# Nanobody substitutions against a Gemmobacter ASCH domain-containing protein

Target, an ASCH domain-containing protein from Gemmobacter sp.: MMVAYSFKQRFAAQIADGSKAQTVRAPRRRHARPGEMIQLYAGMRSSNCVRIAPDALCTSVEPITIVFNSEGMIVGIWIDGAMVEDMDRFALADGFESLAAMSEFWATSHGLSREFRGVLVRWVPVIRVQQ

Starting nanobody (VHH), numbered sequentially along the chain: EVQLQESGGGLVQAGGSLRLSCAASGRTSSIFAMGWFRQAPGKEREFVAEIILNYGIIYYADSVKGRFTISRDNAKNTVYLQMNSLKPEDTAVYYCAANLSGRTYYLYWGQGTQVTVSS

Here is the predicted structure of the unmutated complex.
């Protein structure tokens, strides 16, 4: 079964031009597996649902842990148990202007917590094709 | 179901040092982070320092960075606040606090210990 991922509209252009080729998701019954195709939508379950890009090849699905300080700022990221040393670069790759912007997005979108455990899904950056 | 007991407060001259201790007891396995807060008379309680126990991640308020050090004794569920280069503006009641996994606010608080820095 092909897995679909829905994104907020703010990420659509970055996914379409290949500058965002990853997403952090909560655990669920089934995520994509390396080698499977995935579908990329904006606004799934809305009247404005749009496919952002052609189906993309998933290259990895790795456990990720994100740790927050008491103010909601991201203070640690681990991918498959390895600490991410350049968290600002990770935030840019995840489609944010900065680690602070990523932290703010997480607080408003997912509620405040101290620890998030989930998966990092990555895919081959899509080639921009017809709209 | 978590109890926190501070100790080590007192009177010290400016430029001096104090070491605060906070011992946690009860259901301590549920503690995600421990922190220090302070409240001067007529002011709001303010964050001082925090250690995220399972990750060893430490951070400080800007006002104390470089002067205060938070540390822990893993075997005893105890955290310490080493306060160096103390200033009169550090005068406050210092509170130890504990946070549980999955929550952003500190749920458990000690009764506080007074730190007074004379000029």
């Amino acid at each position: 079964m092909m897995v679909a991922y829905s994104f907020k509209q703010r990420f659509a252009a970055q996914i379409a031009d290949g500058s965002k080729a990853q997403t952090v998701r909560a655990p669920r019954r089934r995520h994509a597996r390396p080698g499977e195709m995935i579908q990329l939508y904006a606004g799934m379950r809305s009247s404005n649902c749009v496919r952002i890009a052609p189906d993309a090849l998933c290259t990895s699905v790795e456990p990720i842990t994100i740790v927050f300080n008491s103010e909601g700022m991201i203070v640690g990221i681990w991918i498959d148990g390895a600490m991410v040393e350049d968290m600002d670069r990770f935030a840019l790759a995840d489609g944010f202007e900065s680690l602070a912007a990523m932290s703010e997005f997480w607080a408003t979108s997912h509620g405040l917590s101290r620890e998030f455990r989930g998966v990092l899904v990555r895919w081959v950056p899509v080639i921009r094709v017809q709209q | 179901e978590v109890q926190l007991q501070e100790s080590g407060g007192g009177l010290v001259q400016a430029g001096g040092s104090l070491r605060l201790s906070c011992a946690a007891s009860g259901r301590t396995s549920s503690i995600f982070a421990m922190g220090w807060f302070r409240q001067a008379p007529g002011k709001e309680r303010e964050f001082v320092a925090e250690i995220i126990l399972n990750y060893g991640i430490i951070y400080y308020a800007d006002s104390v960075k470089g002067r205060f050090t938070i540390s822990r004794d893993n075997a005893k569920n105890t955290v310490y606040l080493q306060m160096n280069s103390l200033k009169p503006e550090d005068t406050a009641v210092y509170y130890c606090a504990a946070n549980l996994s999955g929550r952003t606010y500190y749920l458990y608080w000690g009764q506080g210990t007074q730190v007074t820095v004379s000029s």

All structures and binding effects described here were predicted by computation, and none was measured in a laboratory.

## 1. Glu50Gly/Ile57Tyr/Ser101Thr/Thr104Asn

In the nanobody's CDR2, Glu50 formed a salt bridge with target Arg114, and Ile57 lay against target Val75 and Trp78. In CDR3, Ser101 grazed target Glu115, and Thr104 rested on target Leu112 and Ser113.

The binding outlook for this mutant was likely strongly negative, so the starting sequence remained the working design. No reliable pose emerged. Losing the salt bridge or crowding position 57 could have contributed, but the substitutions could not be separated.

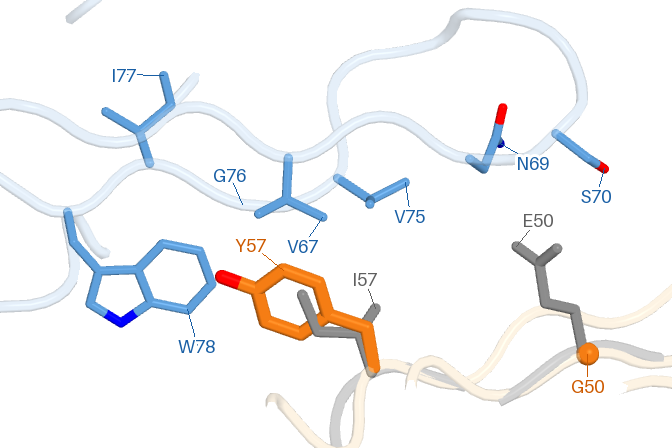
Ile57Tyr and Glu50Gly, laid onto the earlier pose near target Ser70, Val75 and Trp78, with old side chains gray, new ones orange and target residues blue. Here and below, any dashes link polar atoms that lie close in one sampled model; the text follows the consensus of the predictions, so the two can differ.

## 2. Asn54Arg

Asn54, in CDR2, had no lasting contact with the target. On a quick pass, Asn54Arg seemed to help predicted binding, and it entered the working design.

The arginine formed a salt bridge with target Glu115 but also approached the like-charged target Arg117. The bridge may have helped, though repulsion could have offset it, and simply removing asparagine may have mattered too.

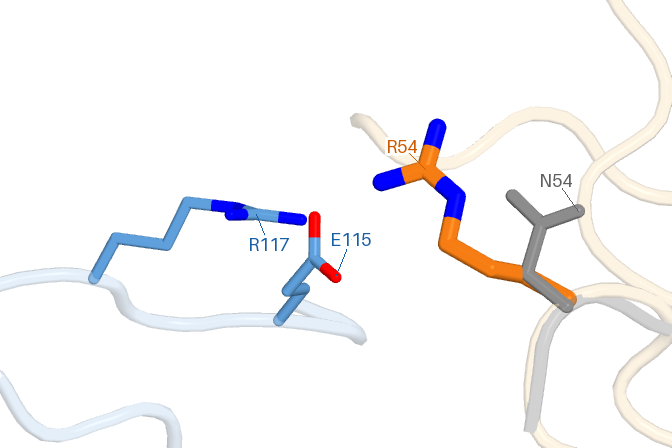
Asn54Arg beside target Glu115 and Arg117.

## 3. Tyr55Ile

Tyr55, in CDR2, packed against target Val67, Trp78 and Glu115 and hydrogen-bonded to Glu115 and Arg117. The computed verdict on Tyr55Ile was severely destabilizing for binding, and tyrosine stayed.

The complex could not be modelled with confidence. Short, branched isoleucine probably could not cover the hydrophobic patch as the ring had, and it had no hydroxyl for the charged residues alongside.

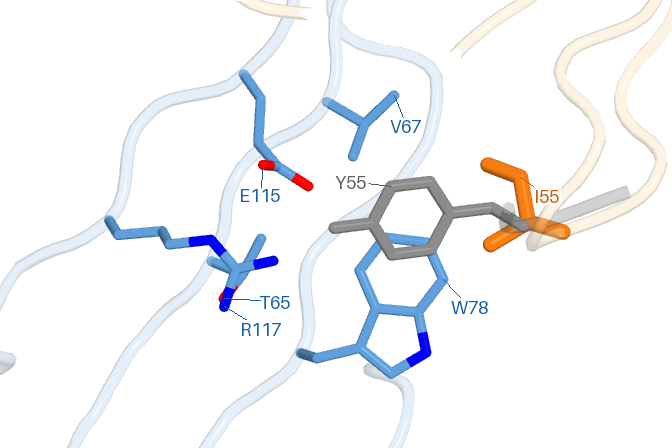
Tyr55Ile among target Val67, Trp78, Glu115 and Arg117.

## 4. Ile57Phe

Nanobody Ile57 sat against target Val75 and Trp78. For predicted binding to the target, Ile57Phe was harmful, and it was dropped.

Phenylalanine kept those partners and added target Gly76, but nanobody Asn99 lost its hydrogen bond to target Arg114. The larger ring may have shifted the nanobody enough to disturb that CDR3 contact.

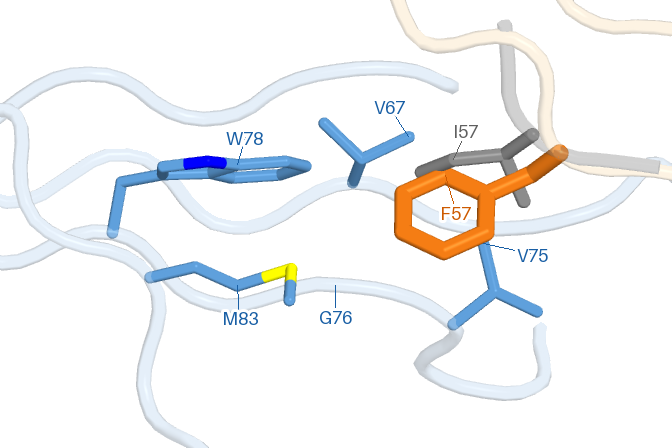
Ile57Phe near target Val75, Gly76 and Trp78.

## 5. Phe32Leu/Ile57His/Asn99Met/Thr104Ser

Phe32, in CDR1, lay against target Arg114 and Glu115, and Asn99, in CDR3, touched and hydrogen-bonded to Arg114. Nanobody Ile57 covered target Val75 and Trp78, while Thr104 met target Leu112 and Ser113.

The predicted binding outlook was very poor, and the working design stood. No dependable pose was found. The mutant altered contacts in every CDR, including those around target Arg114, so no single cause could be assigned.

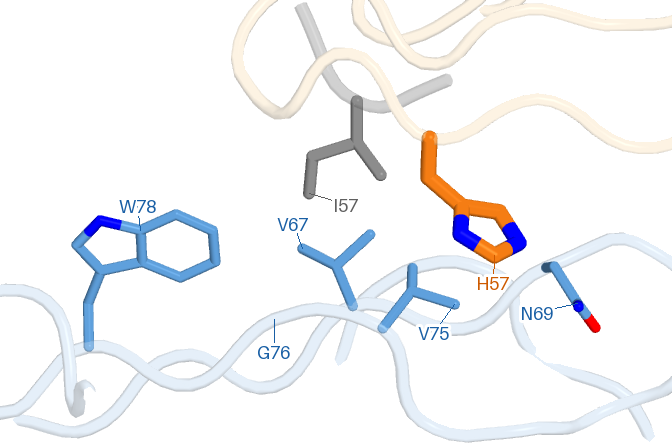
Ile57His near target Val67, Val75 and Trp78.

## 6. Phe32Val/Tyr55Ser/Ile57Asn/Tyr59Arg

Nanobody Phe32 contacted target Arg114 and Glu115, while Tyr55 and Ile57 together covered target Val67, Val75 and Trp78. Tyr59, in CDR2, touched target Asn69 and Glu71 and hydrogen-bonded to the latter.

At first look, the combination seemed to hurt predicted binding badly, and it was discarded. Its placement on the target was uncertain. Small or polar replacements plausibly removed much of the hydrophobic packing, although none was tested alone here.

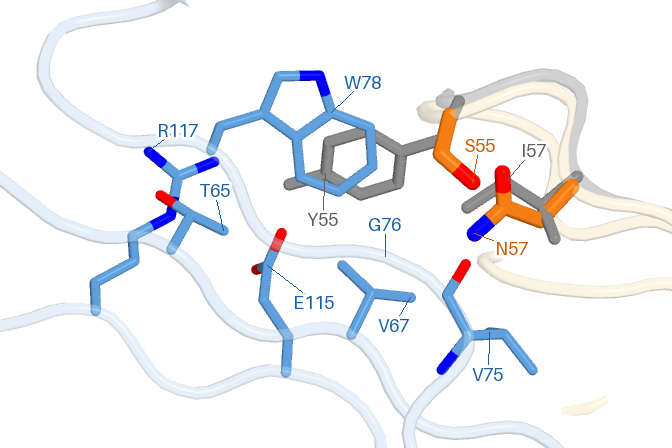
Tyr55Ser and Ile57Asn, laid onto the earlier pose near target Val67, Val75 and Trp78.

## 7. Phe32Pro/Arg54His/Ser101Asn/Thr104Val

Nanobody Phe32 leaned on target Arg114 and Glu115, and Arg54 paired with Glu115. In CDR3, Ser101 brushed target Ser113 and Arg114, and Thr104 lay on target Leu112 and Ser113.

The computed verdict was strongly destabilizing for binding, and nothing was carried forward. No credible pose resulted. Proline might have distorted CDR1 as well as removing a ring, but the other substitutions could share the blame.

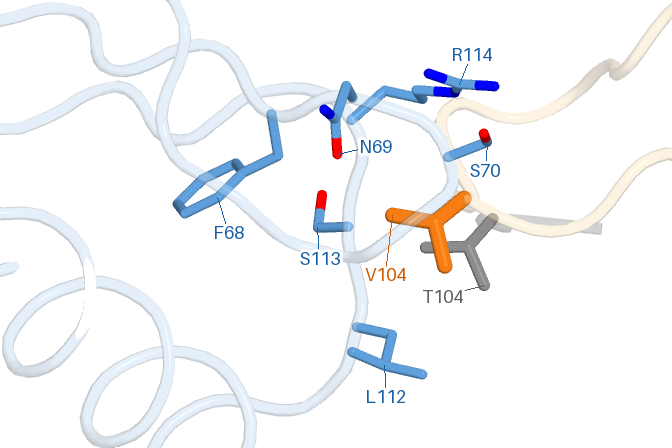
Thr104Val near target Leu112, Ser113 and Arg114.

## 8. Tyr55Arg/Ile57Leu/Tyr59Phe/Ser101Gly

Nanobody Tyr55 and Ile57 covered the target's patch around Trp78, with Tyr55 also hydrogen-bonding to target Glu115 and Arg117. Tyr59 hydrogen-bonded to target Glu71, and Ser101 skimmed target Ser113 and Arg114.

For modelled binding, this set was very harmful, and it was set aside. Arg55 retained only target Trp78, Leu57 traded target Val75 for Val67, and Phe59 kept only target Asn69. Gly101 gained a backbone hydrogen bond with target Arg114. The lost Tyr55 contacts were a plausible cause, given the Tyr55Ile result.

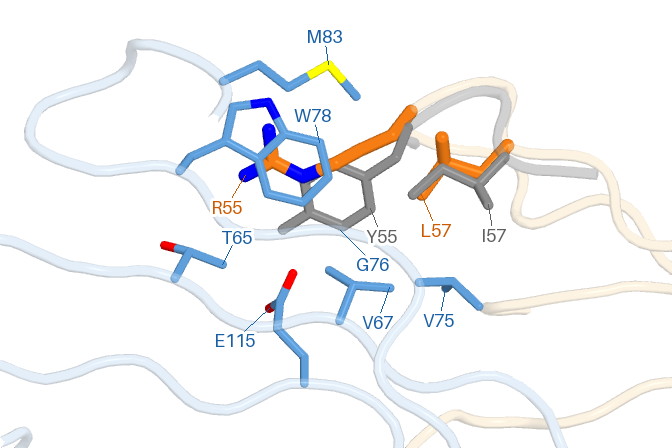
Tyr55Arg and Ile57Leu near target Val67, Val75, Trp78 and Glu115.

## 9. Arg54Thr

Nanobody Arg54 formed a salt bridge with target Glu115 while lying near target Arg117. The binding outlook for Arg54Thr was likely neutral, and the working design kept arginine.

Threonine made no persistent contact, so the bridge appeared dispensable, perhaps because attraction and repulsion disappeared together. The contacts did not explain why threonine matched arginine when asparagine had not.

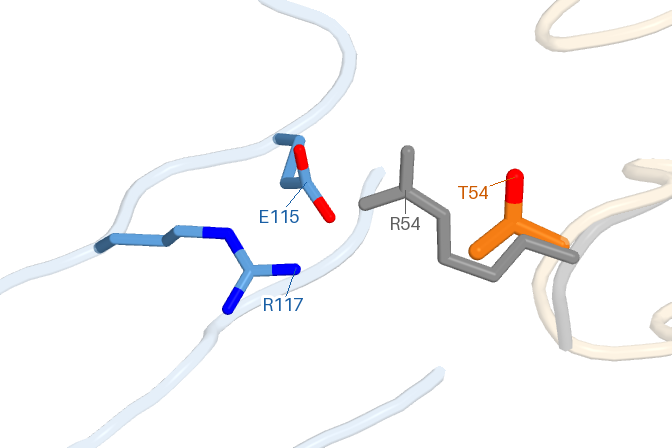
Arg54Thr beside target Glu115 and Arg117.

## 10. Thr104Arg

Thr104, in CDR3, packed against target Leu112 and Ser113. A quick pass suggested that Thr104Arg helped predicted binding, and it joined the working design.

Arginine reached across target Ser70, Gly72, Leu112 and Arg114, and its backbone hydrogen-bonded to that of Leu112. Nanobody Ser101 gained a backbone hydrogen bond with target Arg114, and Tyr105 settled against Leu112, while Tyr59 left target Asn69. With no salt bridge involved, length and a better-seated CDR3 probably mattered more than charge.

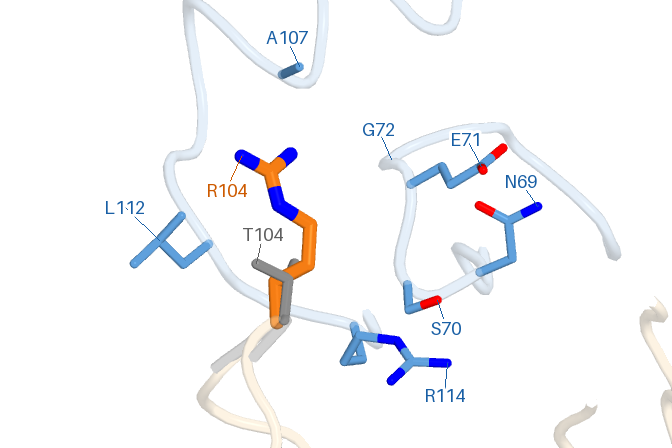
Thr104Arg among target Ser70, Gly72, Leu112 and Arg114.

## 11. Tyr59Arg

Nanobody Tyr59 lay against target Glu71 and hydrogen-bonded to it. The computed verdict on Tyr59Arg was destabilizing for binding, so it was not kept.

Arginine formed a salt bridge with Glu71 and a hydrogen bond to target Ser70, and nanobody Phe32 gained target Val67. However, nanobody Glu50 lost its hydrogen bond to the Ser70 backbone. The new pairing may have displaced a more useful contact.

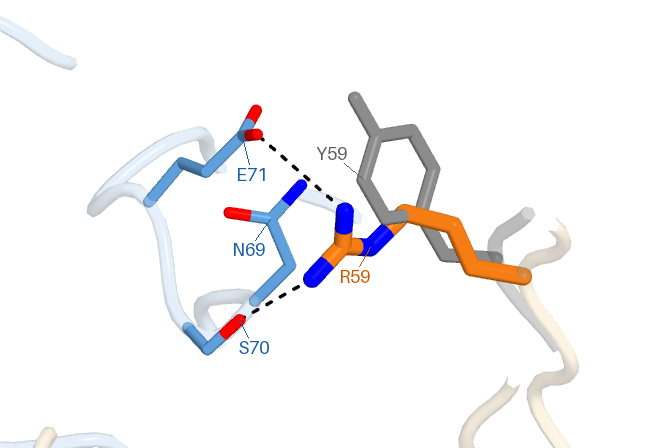
Tyr59Arg near target Asn69, Ser70 and Glu71.

## 12. Ile52Val

Ile52, in CDR2, rested on target Val67. Ile52Val was predicted to be harmful for binding, and isoleucine was retained.

Valine, a methylene shorter, only grazed target Val67 and Arg114. It likely left a small gap in the hydrophobic packing.

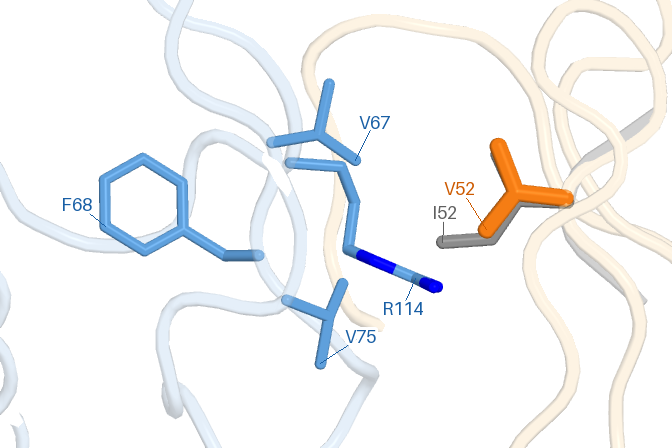
Ile52Val near target Val67 and Arg114.

## 13. Ala33Trp

Ala33, in CDR1, made only faint contact with target Arg114. The binding outlook for Ala33Trp was likely very unfavorable, and alanine stayed.

The mutant had no trustworthy pose. The bulky indole probably found no room where the nanobody closed around Arg114.

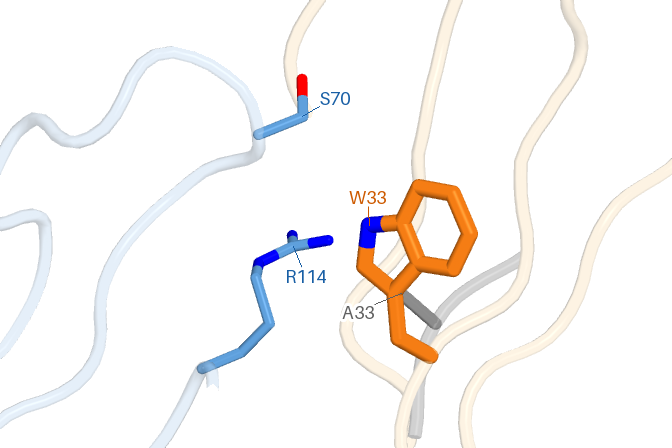
Ala33Trp near target Ser70 and Arg114.

## 14. Tyr106Phe

Tyr106, in CDR3, lightly touched target Ser70 and Arg114. On a quick pass, Tyr106Phe seemed neutral for predicted binding, and the working design was unchanged.

Phenylalanine packed against Ser70. The tyrosine hydroxyl apparently contributed little.

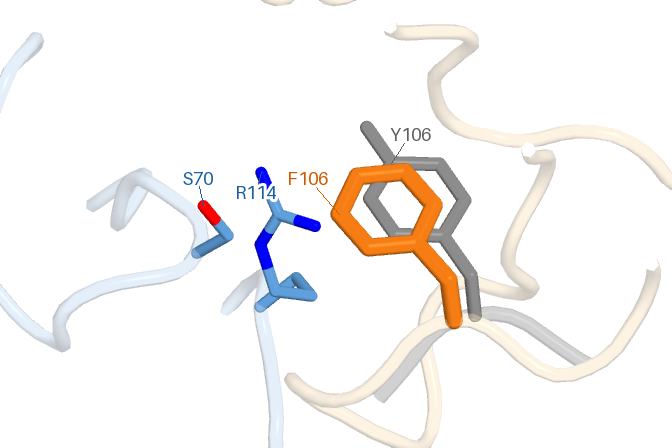
Tyr106Phe near target Ser70 and Arg114.

## 15. Tyr106His

The same nanobody tyrosine, at the edge of target Ser70 and Arg114, was next replaced by histidine. The computed verdict was destabilizing for binding, and Tyr106 remained.

Histidine had no stable target contact. Nanobody Tyr59 moved from target Glu71 to Asn69, giving up its hydrogen bond, and Ser101 lost its backbone bond with target Arg114. A larger, less polar ring may have helped hold CDR3 in place.

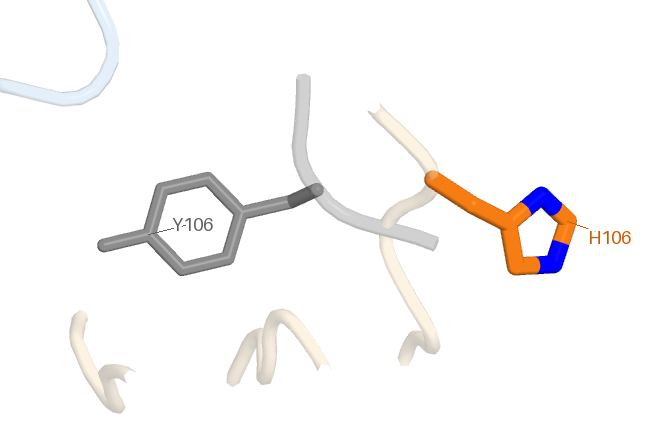
Tyr106His, with the old binder laid onto the new pose and no target residue close enough to draw.

## 16. Tyr59Gly/Leu100Gly/Arg104Gln/Tyr105His

Nanobody Tyr59 hydrogen-bonded to target Glu71. In CDR3, Leu100 grazed target Arg114, Arg104 spanned target Ser70, Gly72, Leu112 and Arg114, and Tyr105 lay on Leu112.

For predicted binding to the target, the combination was beneficial, and it became the working design. Gln104 kept its packing against Ser70 and Leu112 and its backbone bond with Leu112, and added a hydrogen bond to the Ser70 backbone. Gly59 made no lasting contact, while Gly100 and His105 only brushed Arg114 and Leu112, respectively. Nanobody Phe32 gained target Val67. Glutamine's new bond may have helped, but no substitution could be credited alone.

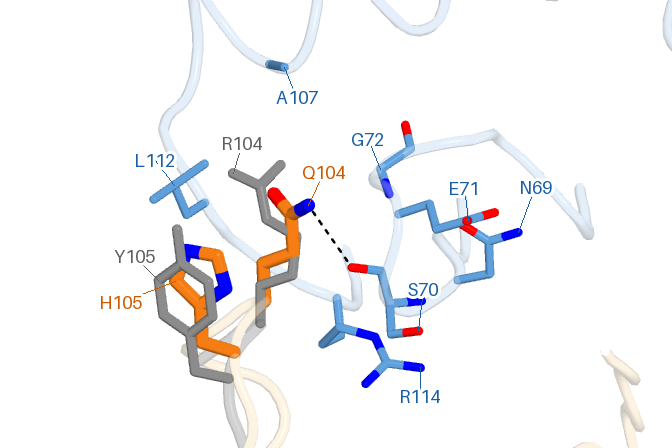
Arg104Gln and Tyr105His near target Ser70, Gly72, Leu112 and Arg114.

## 17. Asn99Asp

Nanobody Asn99 hydrogen-bonded to target Arg114. The binding outlook for Asn99Asp was likely negative, and it was not adopted.

Aspartate formed a salt bridge with Arg114. Nanobody Gly102 and Arg103 gained backbone hydrogen bonds to Arg114, and Gln104 bonded to the target Ser113 backbone. Meanwhile, nanobody Ser101 lost its backbone bonds to Ser113 and Arg114, and Phe32 left target Val67. With nanobody Glu50 already pairing with Arg114, another acid may not have repaid this rearrangement.

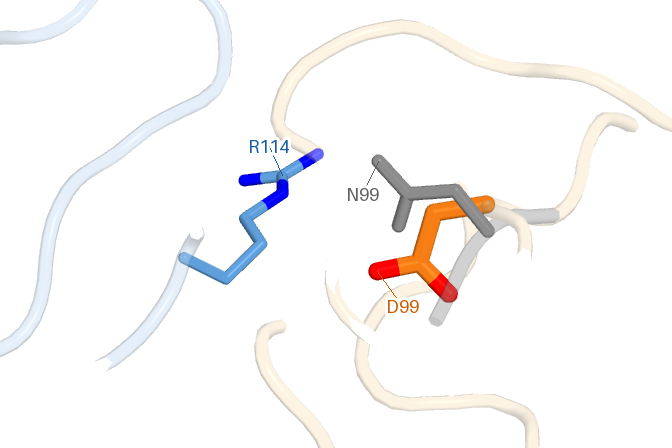
Asn99Asp beside target Arg114.

## 18. Tyr55Gln

Nanobody Tyr55 packed against target Val67, Trp78 and Glu115 and hydrogen-bonded to Glu115. At first look, Tyr55Gln seemed to hurt predicted binding, and tyrosine was kept.

Glutamine preserved the hydrogen bond and the Val67 and Trp78 contacts, but not the packing on Glu115. Nanobody Ser101 and Gln104 lost backbone bonds to target Ser113 and Leu112, respectively. Its polar tip may explain why it suffered less than isoleucine, while the ring's broad face still appeared to matter.

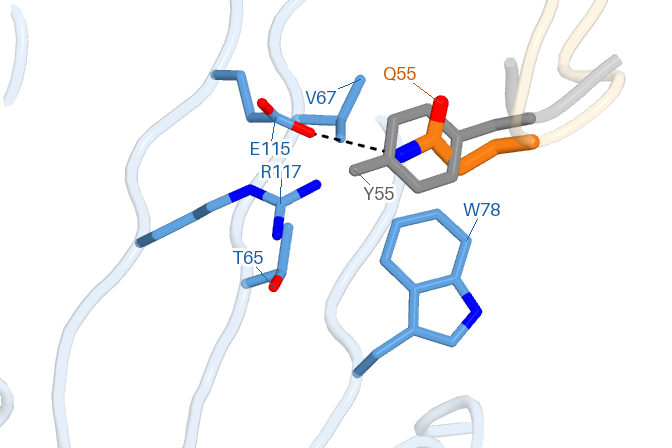
Tyr55Gln among target Val67, Trp78, Glu115 and Arg117.

## What the predictions favor

The best design was mutant 16, carrying Asn54Arg/Tyr59Gly/Leu100Gly/Thr104Gln/Tyr105His relative to the start. Its predicted binding was far better than the starting nanobody's, and its interface was modelled with confidence.

Final sequence: EVQLQESGGGLVQAGGSLRLSCAASGRTSSIFAMGWFRQAPGKEREFVAEIILRYGIIGYADSVKGRFTISRDNAKNTVYLQMNSLKPEDTAVYYCAANGSGRQHYLYWGQGTQVTVSS

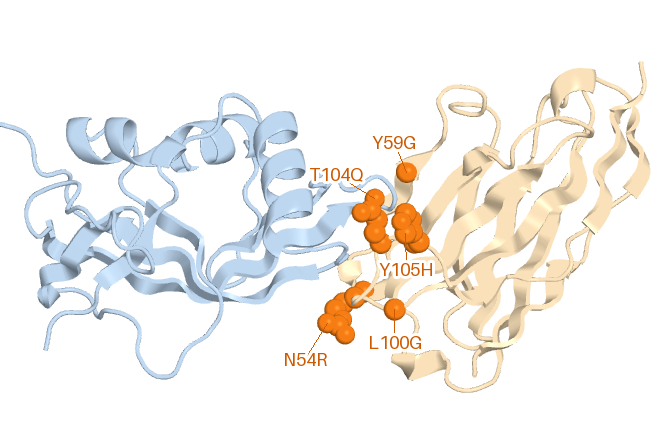
The final complex, with the target pale blue, the nanobody pale orange and side chains that differ from the start as orange spheres.

On the target's hydrophobic patch of Val67, Val75 and Trp78, the predictions favored a closely fitted CDR2: isoleucine at 52 and 57, and tyrosine at 55, whose hydroxyl also reached target Glu115. Nanobody Phe32 linked Val67 to target Arg114 and Glu115, though it was never varied alone.

Around target Arg114, they favored neutral Asn99 and a small residue at nanobody position 33, alongside the salt bridge from Glu50, which was also never varied alone. In CDR3, a long polar side chain at 104 suited the space between target Ser70 and Leu112, with backbone hydrogen bonds from positions 101 and 104 holding the target's Leu112–Arg114 loop. Nanobody position 106 accepted tyrosine or phenylalanine, position 54 accepted arginine or threonine, and position 59 tolerated glycine in combination.

The predictions argued against shortening Ile52, replacing Tyr55, enlarging Ala33 or Ile57, and putting histidine at 106. They also cautioned against adding salt bridges for their own sake: those from nanobody Arg59 and Asp99 both formed, yet each came with lost hydrogen bonds elsewhere and weaker predicted binding.